# Mutating a minibinder against a Bacteroidota START-like protein

The target, a START-like domain-containing protein from Bacteroidota: MRSKYELEYTLNCSPKVLFSRLSTPEGLCEWFADNVIVEGDVFTFHWSKSESKARLITLRENKLVRFEWLDSEEPSTNYFEFRINIEELSGSLALIISDFAEAEEKEDAIFLWDSQISDLKRLLGM

The starting minibinder, 66 residues long: PSPAERAVDELRRLRREHREAKGDRDRELAILSRAVATIEKADSLPSDVARVSRTLLKTYKYVLAQ

The predicted pose of the binder on its target:
Amino acid sequence: MRSKYELEYTLNCSPKVLFSRLSTPEGLCEWFADNVIVEGDVFTFHWSKSESKARLITLRENKLVRFEWLDSEEPSTNYFEFRINIEELSGSLALIISDFAEAEEKEDAIFLWDSQISDLKRLLGM
Amino acid sequence: PSPAERAVDELRRLRREHREAKGDRDRELAILSRAVATIEKADSLPSDVARVSRTLLKTYKYVLAQ
């Protein structure tokens, strides 16, 4: 059974800069996937010998991006989401990632997100 | 089973084996090398093992760099 999990990463950049890297093929191609092709609202992400298609279903400027995987067998647990929060007291920017995984694959999924966010941080000069 | 189905089964099996080998660098590399060979031998991999294959490739590069 796939269950929802959330990850939170503290970043040192503006919401606008981060949002462009989360919501555009050019931005996602720099850290998330090896290549990104867009046709309408459908993003095709390439990694090595595989590809995965997702539909961009929610886009709120500088706040939220949600993708729904088109190849999943379980639609209700087949999305991932980026959310940008500014902590009111500190002013710190947080990237919150929502995703789904089976219990046995969750550690691998978190490792993969950690690796991709490390790449994103390097891209942003952190 | 088809060649694609065999690759899927092999990659899922290798992922489980790798989890049991954590902490043993020589075993990790042996398992991860077989995973890389399986991925490179495939013409393409179906989307249902995309995360597994990405994880195995990233882990291999990480363990090699240690």

The site has two main parts. A target helix presents acidic Glu105, Glu107, Asp108 and Asp119 around hydrophobic Phe111 and Leu112, while a neighbouring stretch of strand and loop runs from Trp47 through Lys49 to Ser52. The binder lays its third helix against the target helix and meets target Lys49 with the end of its second helix and the following loop.

All structures and binding outcomes here are computational estimates, not measurements. Each step mutates the current lead, initially the starting design.

## Step 1: Val8 to Gly and Lys58 to Tyr

Q: Binder Val8, in the first helix, has no stable target contact, while Lys58, in the third, forms a salt bridge with target Asp119. What do glycine and tyrosine, respectively, do here?

A: They give a predicted gain, and both are kept. Gly8 also lacks a stable contact, but Tyr58 lies against target Leu112, Ser115 and Gln116 and hydrogen-bonds to Asp119. The ring probably helps by covering more surface while retaining a polar link, though neither mutation is tested alone.

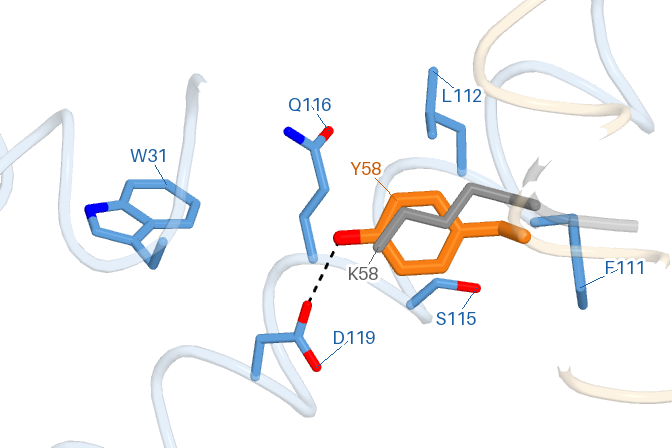
Binder Lys58 (gray) to Tyr (orange), with target residues including Leu112, Ser115, Gln116 and Asp119 in blue. Only one of the repeated predictions is pictured each time, with dashes for its possible hydrogen bonds; a bond that most other predictions lack is treated as absent in the text.

## Step 2: Leu45 to Thr

Q: Binder Leu45, in the loop, rests against target Lys49, and their backbones share a hydrogen bond. How does threonine compare?

A: It scores far below the current lead, so leucine stays. Thr45 touches target Ser50 instead, binder Ile39 and Ala42 lose their backbone bonds to target Lys49, and binder Arg54 loses its bond to target Gln116. Leucine seems to position the whole loop.

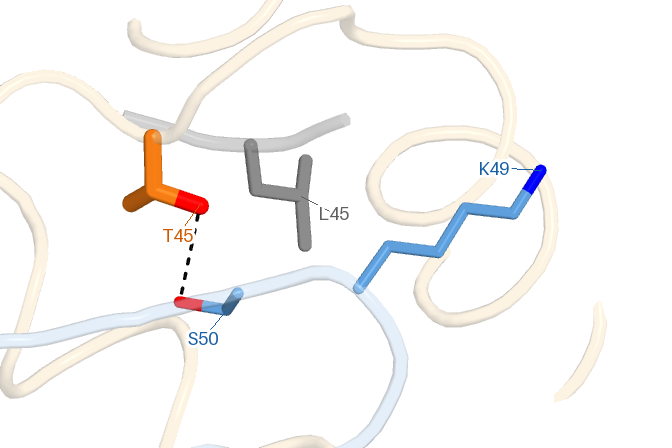
Binder Leu45 to Thr, beside target Lys49 and Ser50.

## Step 3: Leu45 to Asp

Q: What if aspartate replaces the same leucine, putting a negative charge beside target Lys49?

A: The predicted loss is large, and the mutation is dropped. No reliable binding pose emerges, so new contacts cannot be assigned. Taken with threonine, this suggests that the position needs hydrophobic bulk more than a complementary charge.

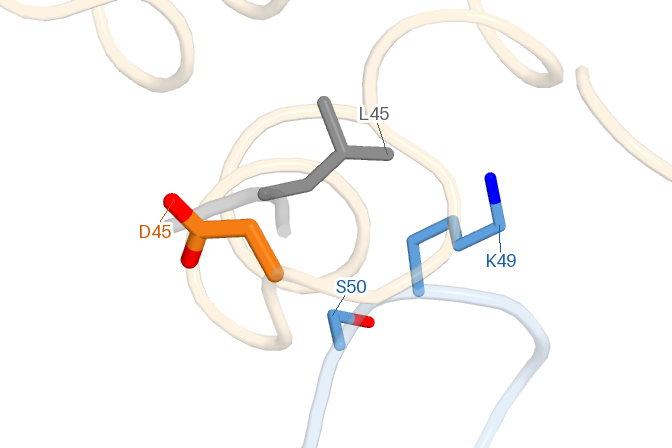
Binder Leu45 to Asp, overlaid on the earlier design's pose near target Lys49 and Ser50.

## Step 4: Arg51 to Leu and Thr55 to Asn

Q: In the third helix, binder Arg51 forms a salt bridge with target Asp99 and touches Ala109, while binder Thr55 meets target Asp108. What follows from leucine at 51 and asparagine at 55?

A: The pair scores about level with the current lead and is not kept. Leu51 touches target Glu105, Asn55 contacts target Asp108 and bonds to its backbone, and binder Thr59 loses its packing against target Phe111. These changes may offset one another.

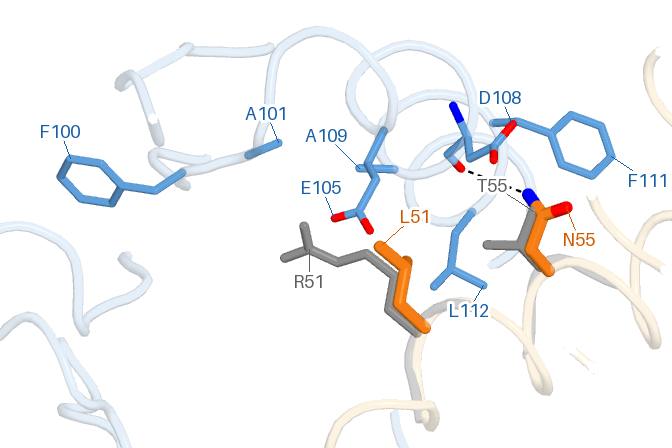
Binder Arg51 to Leu and Thr55 to Asn, near target Glu105, Asp108 and Ala109.

## Step 5: Arg54 to Thr

Q: Binder Arg54, in the third helix, lies against target Trp47 and Leu112 and hydrogen-bonds to Gln116. How does the shorter threonine fare?

A: It scores above the current lead and is carried forward. Thr54 keeps both hydrophobic contacts without the hydrogen bond. Binder Ala50 now reaches target Trp47, while binder Thr55 and Thr59 lose their packing against target Asp108 and Phe111. In this setting, the smaller residue may let the helix settle toward the tryptophan.

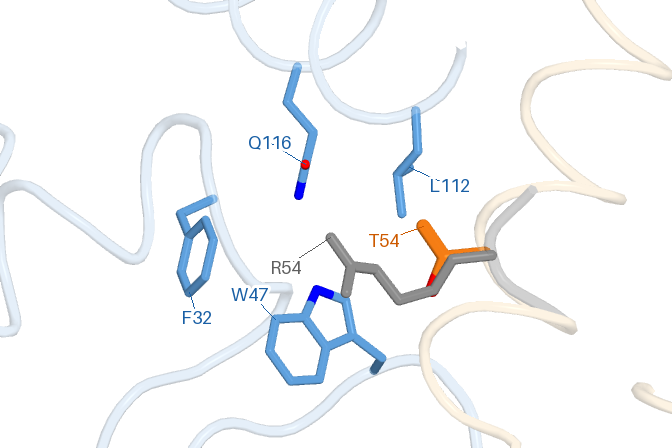
Binder Arg54 to Thr, with target Trp47, Leu112 and Gln116.

## Step 6: Glu40 to Arg

Q: Binder Glu40, in the second helix, hydrogen-bonds through its backbone to target Lys49. What does reversing its charge do?

A: There is little predicted change, and glutamate stays. Arg40 makes the same bond, which presumably depends little on the side chain.

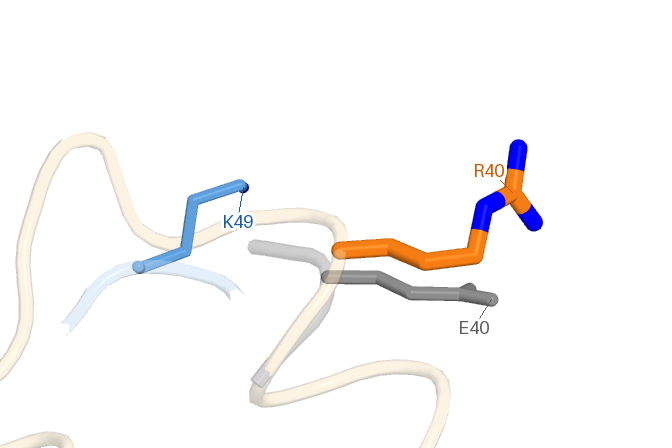
Binder Glu40 to Arg, beside target Lys49.

## Step 7: Thr54 to Phe

Q: Binder Thr54 touches target Trp47 and Leu112. What happens with an aromatic ring there?

A: The result is a predicted loss, so threonine remains. Phe54 keeps both contacts and adds target Asp34, and binder Thr55 regains target Asp108. The added contacts do not explain the loss, although a rigid nonpolar ring may sit poorly beside a carboxylate.

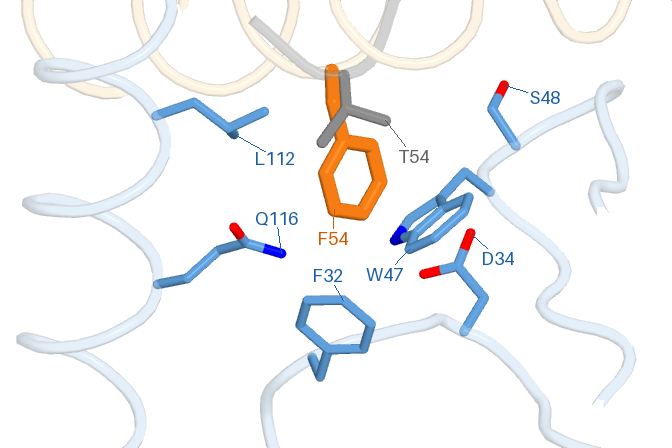
Binder Thr54 to Phe, with target Asp34, Trp47 and Leu112.

## Step 8: Thr54 to Gln

Q: How does glutamine compare with that same threonine against target Trp47 and Leu112?

A: A predicted gain makes this variant the current lead. Gln54 retains both contacts and hydrogen-bonds to target Ser48, and binder Thr55 again meets target Asp108. Since phenylalanine also restores that last contact, the flexible chain and its polar tip are the likelier advantage.

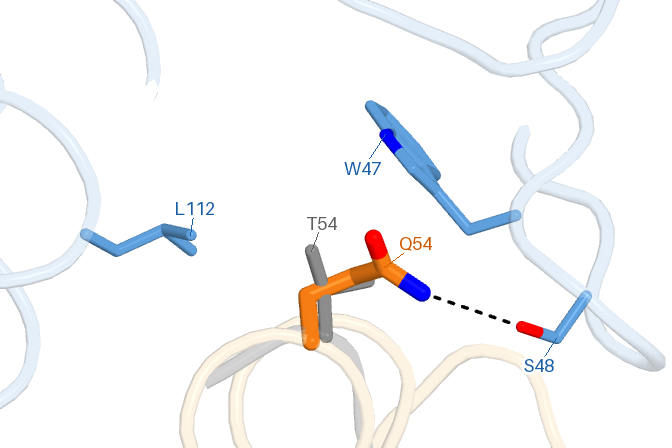
Binder Thr54 to Gln, with target Trp47, Ser48 and Leu112.

## Step 9: Ser44 to Val

Q: Binder Ser44, in the loop, only grazes target Lys49. What does hydrophobic valine do?

A: It scores about the same, and serine stays. Val44 is just as marginal a contact, probably burying too little surface to matter.

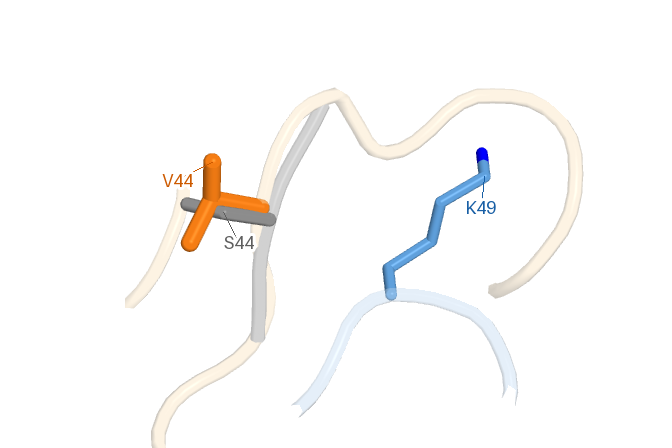
Binder Ser44 to Val, near target Lys49.

## Step 10: Ser44 to Arg

Q: What if a long, positive arginine replaces that serine at the fringe of target Lys49?

A: The prediction hardly moves, and the current lead stands. Arg44 also just brushes the lysine, suggesting a tolerant position at the interface rim.

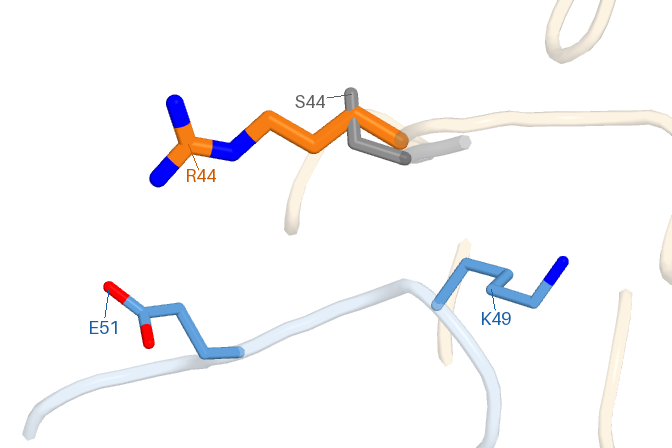
Binder Ser44 to Arg, near target Lys49 and Glu51.

## Step 11: Ala42 to His

Q: Binder Ala42, in the loop, makes a backbone hydrogen bond to target Lys49. How does histidine fare?

A: It scores below the current lead and is discarded. The bond survives and binder Leu45 adds a backbone bond to target Ser50, but binder Ser47 stops packing against target Ser52. The larger side chain may shift the loop unfavorably.

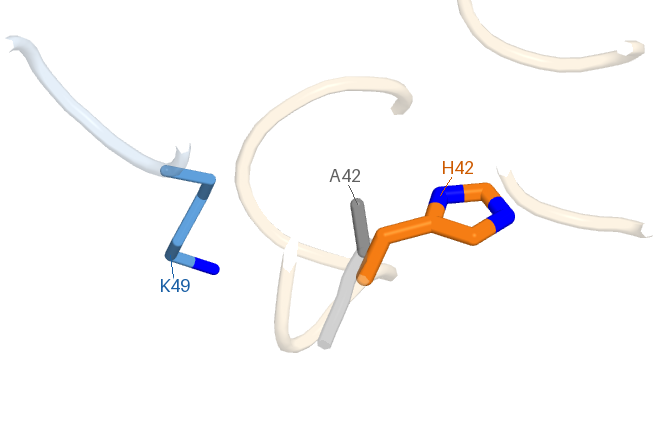
Binder Ala42 to His, beside target Lys49.

## Step 12: Thr59 to Tyr

Q: Binder Thr59, in the third helix, scarcely reaches target Phe111. What comes of tyrosine here?

A: It brings a predicted gain and is kept. Tyr59 rests against target Phe111 and hydrogen-bonds to Asp108, so its ring and hydroxyl plausibly suit this mixed surface.

Other contacts shift too. Binder Arg15 moves its salt bridge from target Asp108 to Glu105, and binder Lys22 pairs with target Asp108. Binder Pro46 loses a backbone bond to target Ser50, and binder Arg51 loses its bridge to target Asp99.

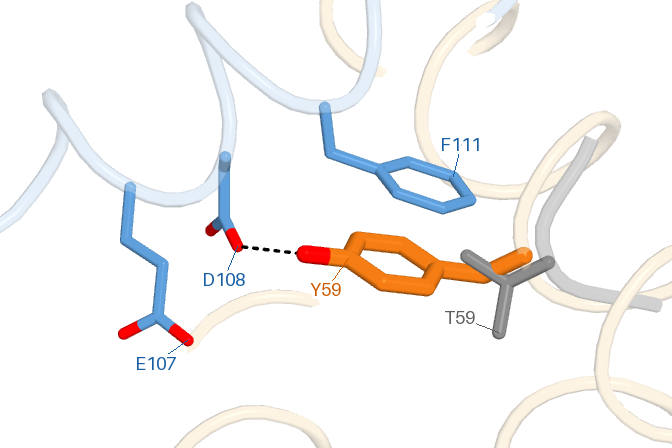
Binder Thr59 to Tyr, with target Glu107, Asp108 and Phe111.

## Step 13: Ser47 to Ala and Gln54 to Arg

Q: Binder Ser47, in the loop, touches target Ser52 and hydrogen-bonds to both it and Asp71. Binder Gln54 contacts target Trp47 and Ser48. What do alanine at 47 and arginine at 54 do together?

A: They score roughly level with the current lead, and neither is kept. Ala47 only skims target Glu51 and Ser52. Arg54 meets target Trp47 and Leu112 and bonds to Gln116, while binder Arg51 regains its bridge to target Asp99. Given arginine's earlier showing, its effect may depend on the surrounding sequence, but this pair cannot separate the two mutations.

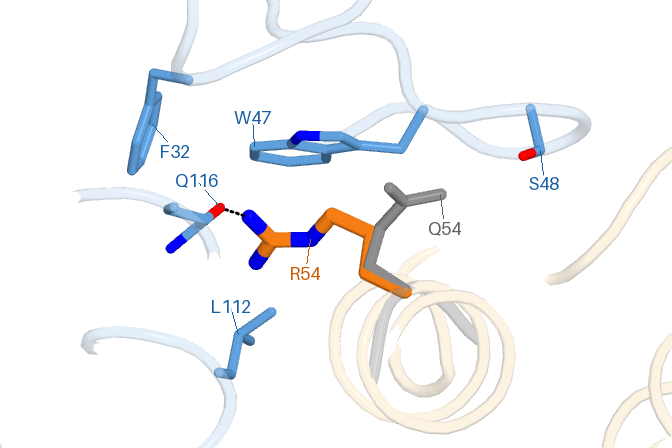
Binder Gln54 to Arg, with target Trp47, Ser48, Leu112 and Gln116.

## Step 14: Pro46 to Val

Q: Binder Pro46, in the loop, makes only glancing contact with target Ser50. How does valine compare?

A: It scores far below the current lead, so proline stays. The variant cannot be placed on the target with confidence. Direct contacts do not explain the loss, but proline restricts the backbone and may hold the loop in shape.

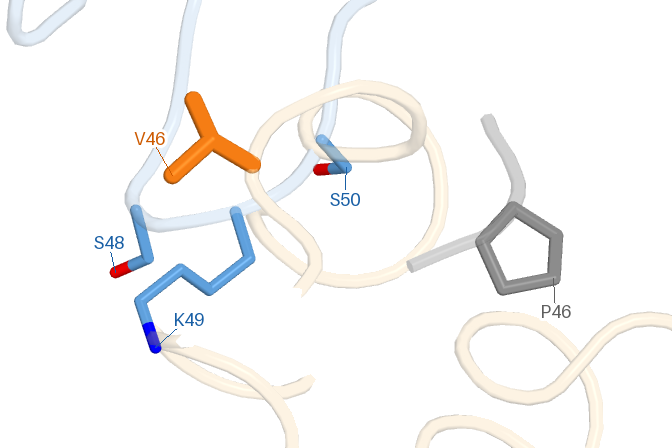
Binder Pro46 to Val, overlaid on the earlier design's pose near target Ser48, Lys49 and Ser50.

## Step 15: Ile39 to Val and Glu40 to Ala

Q: Binder Ile39 and Glu40, in the second helix, both make backbone hydrogen bonds to target Lys49. What does trimming their side chains do?

A: The prediction is essentially unchanged, and the pair is not adopted. Val39 and Ala40 keep both bonds, consistent with the backbone doing the work.

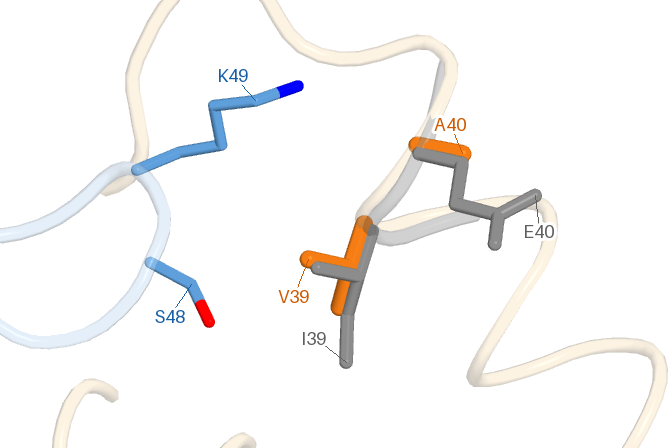
Binder Ile39 to Val and Glu40 to Ala, near target Ser48 and Lys49.

## Step 16: Lys22 to Arg

Q: Binder Lys22, in the loop after the first helix, forms salt bridges with target Glu107 and Asp108. How does arginine fare?

A: The two score about alike, and lysine stays. Arg22 forms the same bridges, so either positive side chain appears to serve.

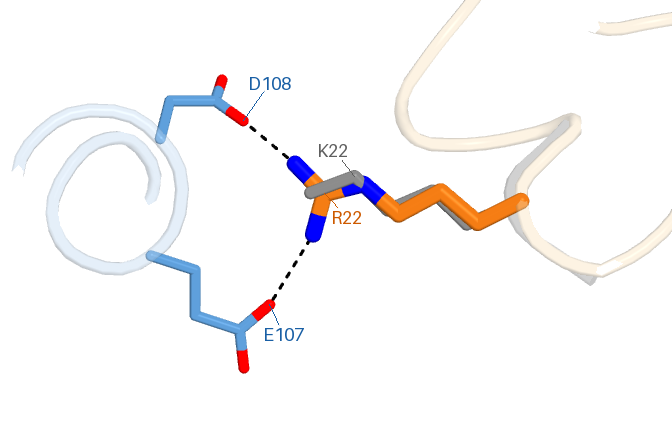
Binder Lys22 to Arg, with target Glu107 and Asp108.

## What this target wants from a binder

The best design comes from step 12 and scores far above the start. It carries Val8 to Gly, Arg54 to Gln, Lys58 to Tyr and Thr59 to Tyr.

Its sequence: PSPAERAGDELRRLRREHREAKGDRDRELAILSRAVATIEKADSLPSDVARVSQTLLYYYKYVLAQ

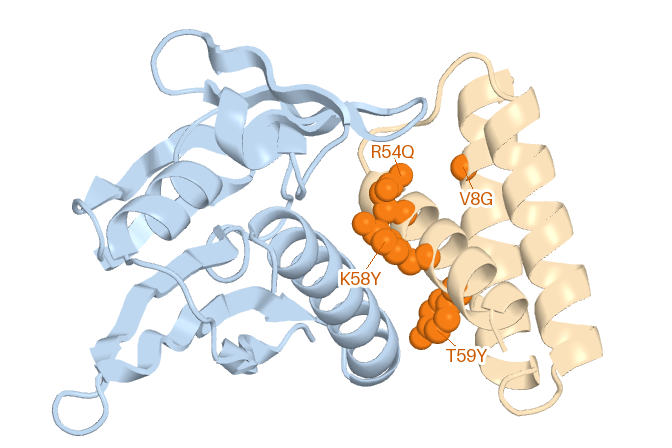
The final complex, with the target pale blue, the binder pale orange and side chains that differ from the start as orange spheres.

Along the binder's third helix, the predictions favor side chains that combine packing with a hydrogen bond. Tyrosines at 58 and 59 cover the surface around target Phe111 while reaching Asp119 and Asp108, though the evidence for 58 comes from a paired mutation. At binder position 54, beside target Trp47, glutamine is preferred to threonine and threonine to phenylalanine, with mixed evidence for arginine. Positive binder residues at 15, 19 and 22 complement the acidic target helix in the model, although only 22 is varied.

Around target Lys49, the predictions favor preserving the binder's loop, with a small alanine at 42, a hydrophobic leucine at 45 and proline at 46. Binder positions 39, 40 and 44 tolerate the substitutions tried. The predicted losses argue against extra bulk at 42 and, most strongly, against short polar residues at 45 or giving up the proline at 46.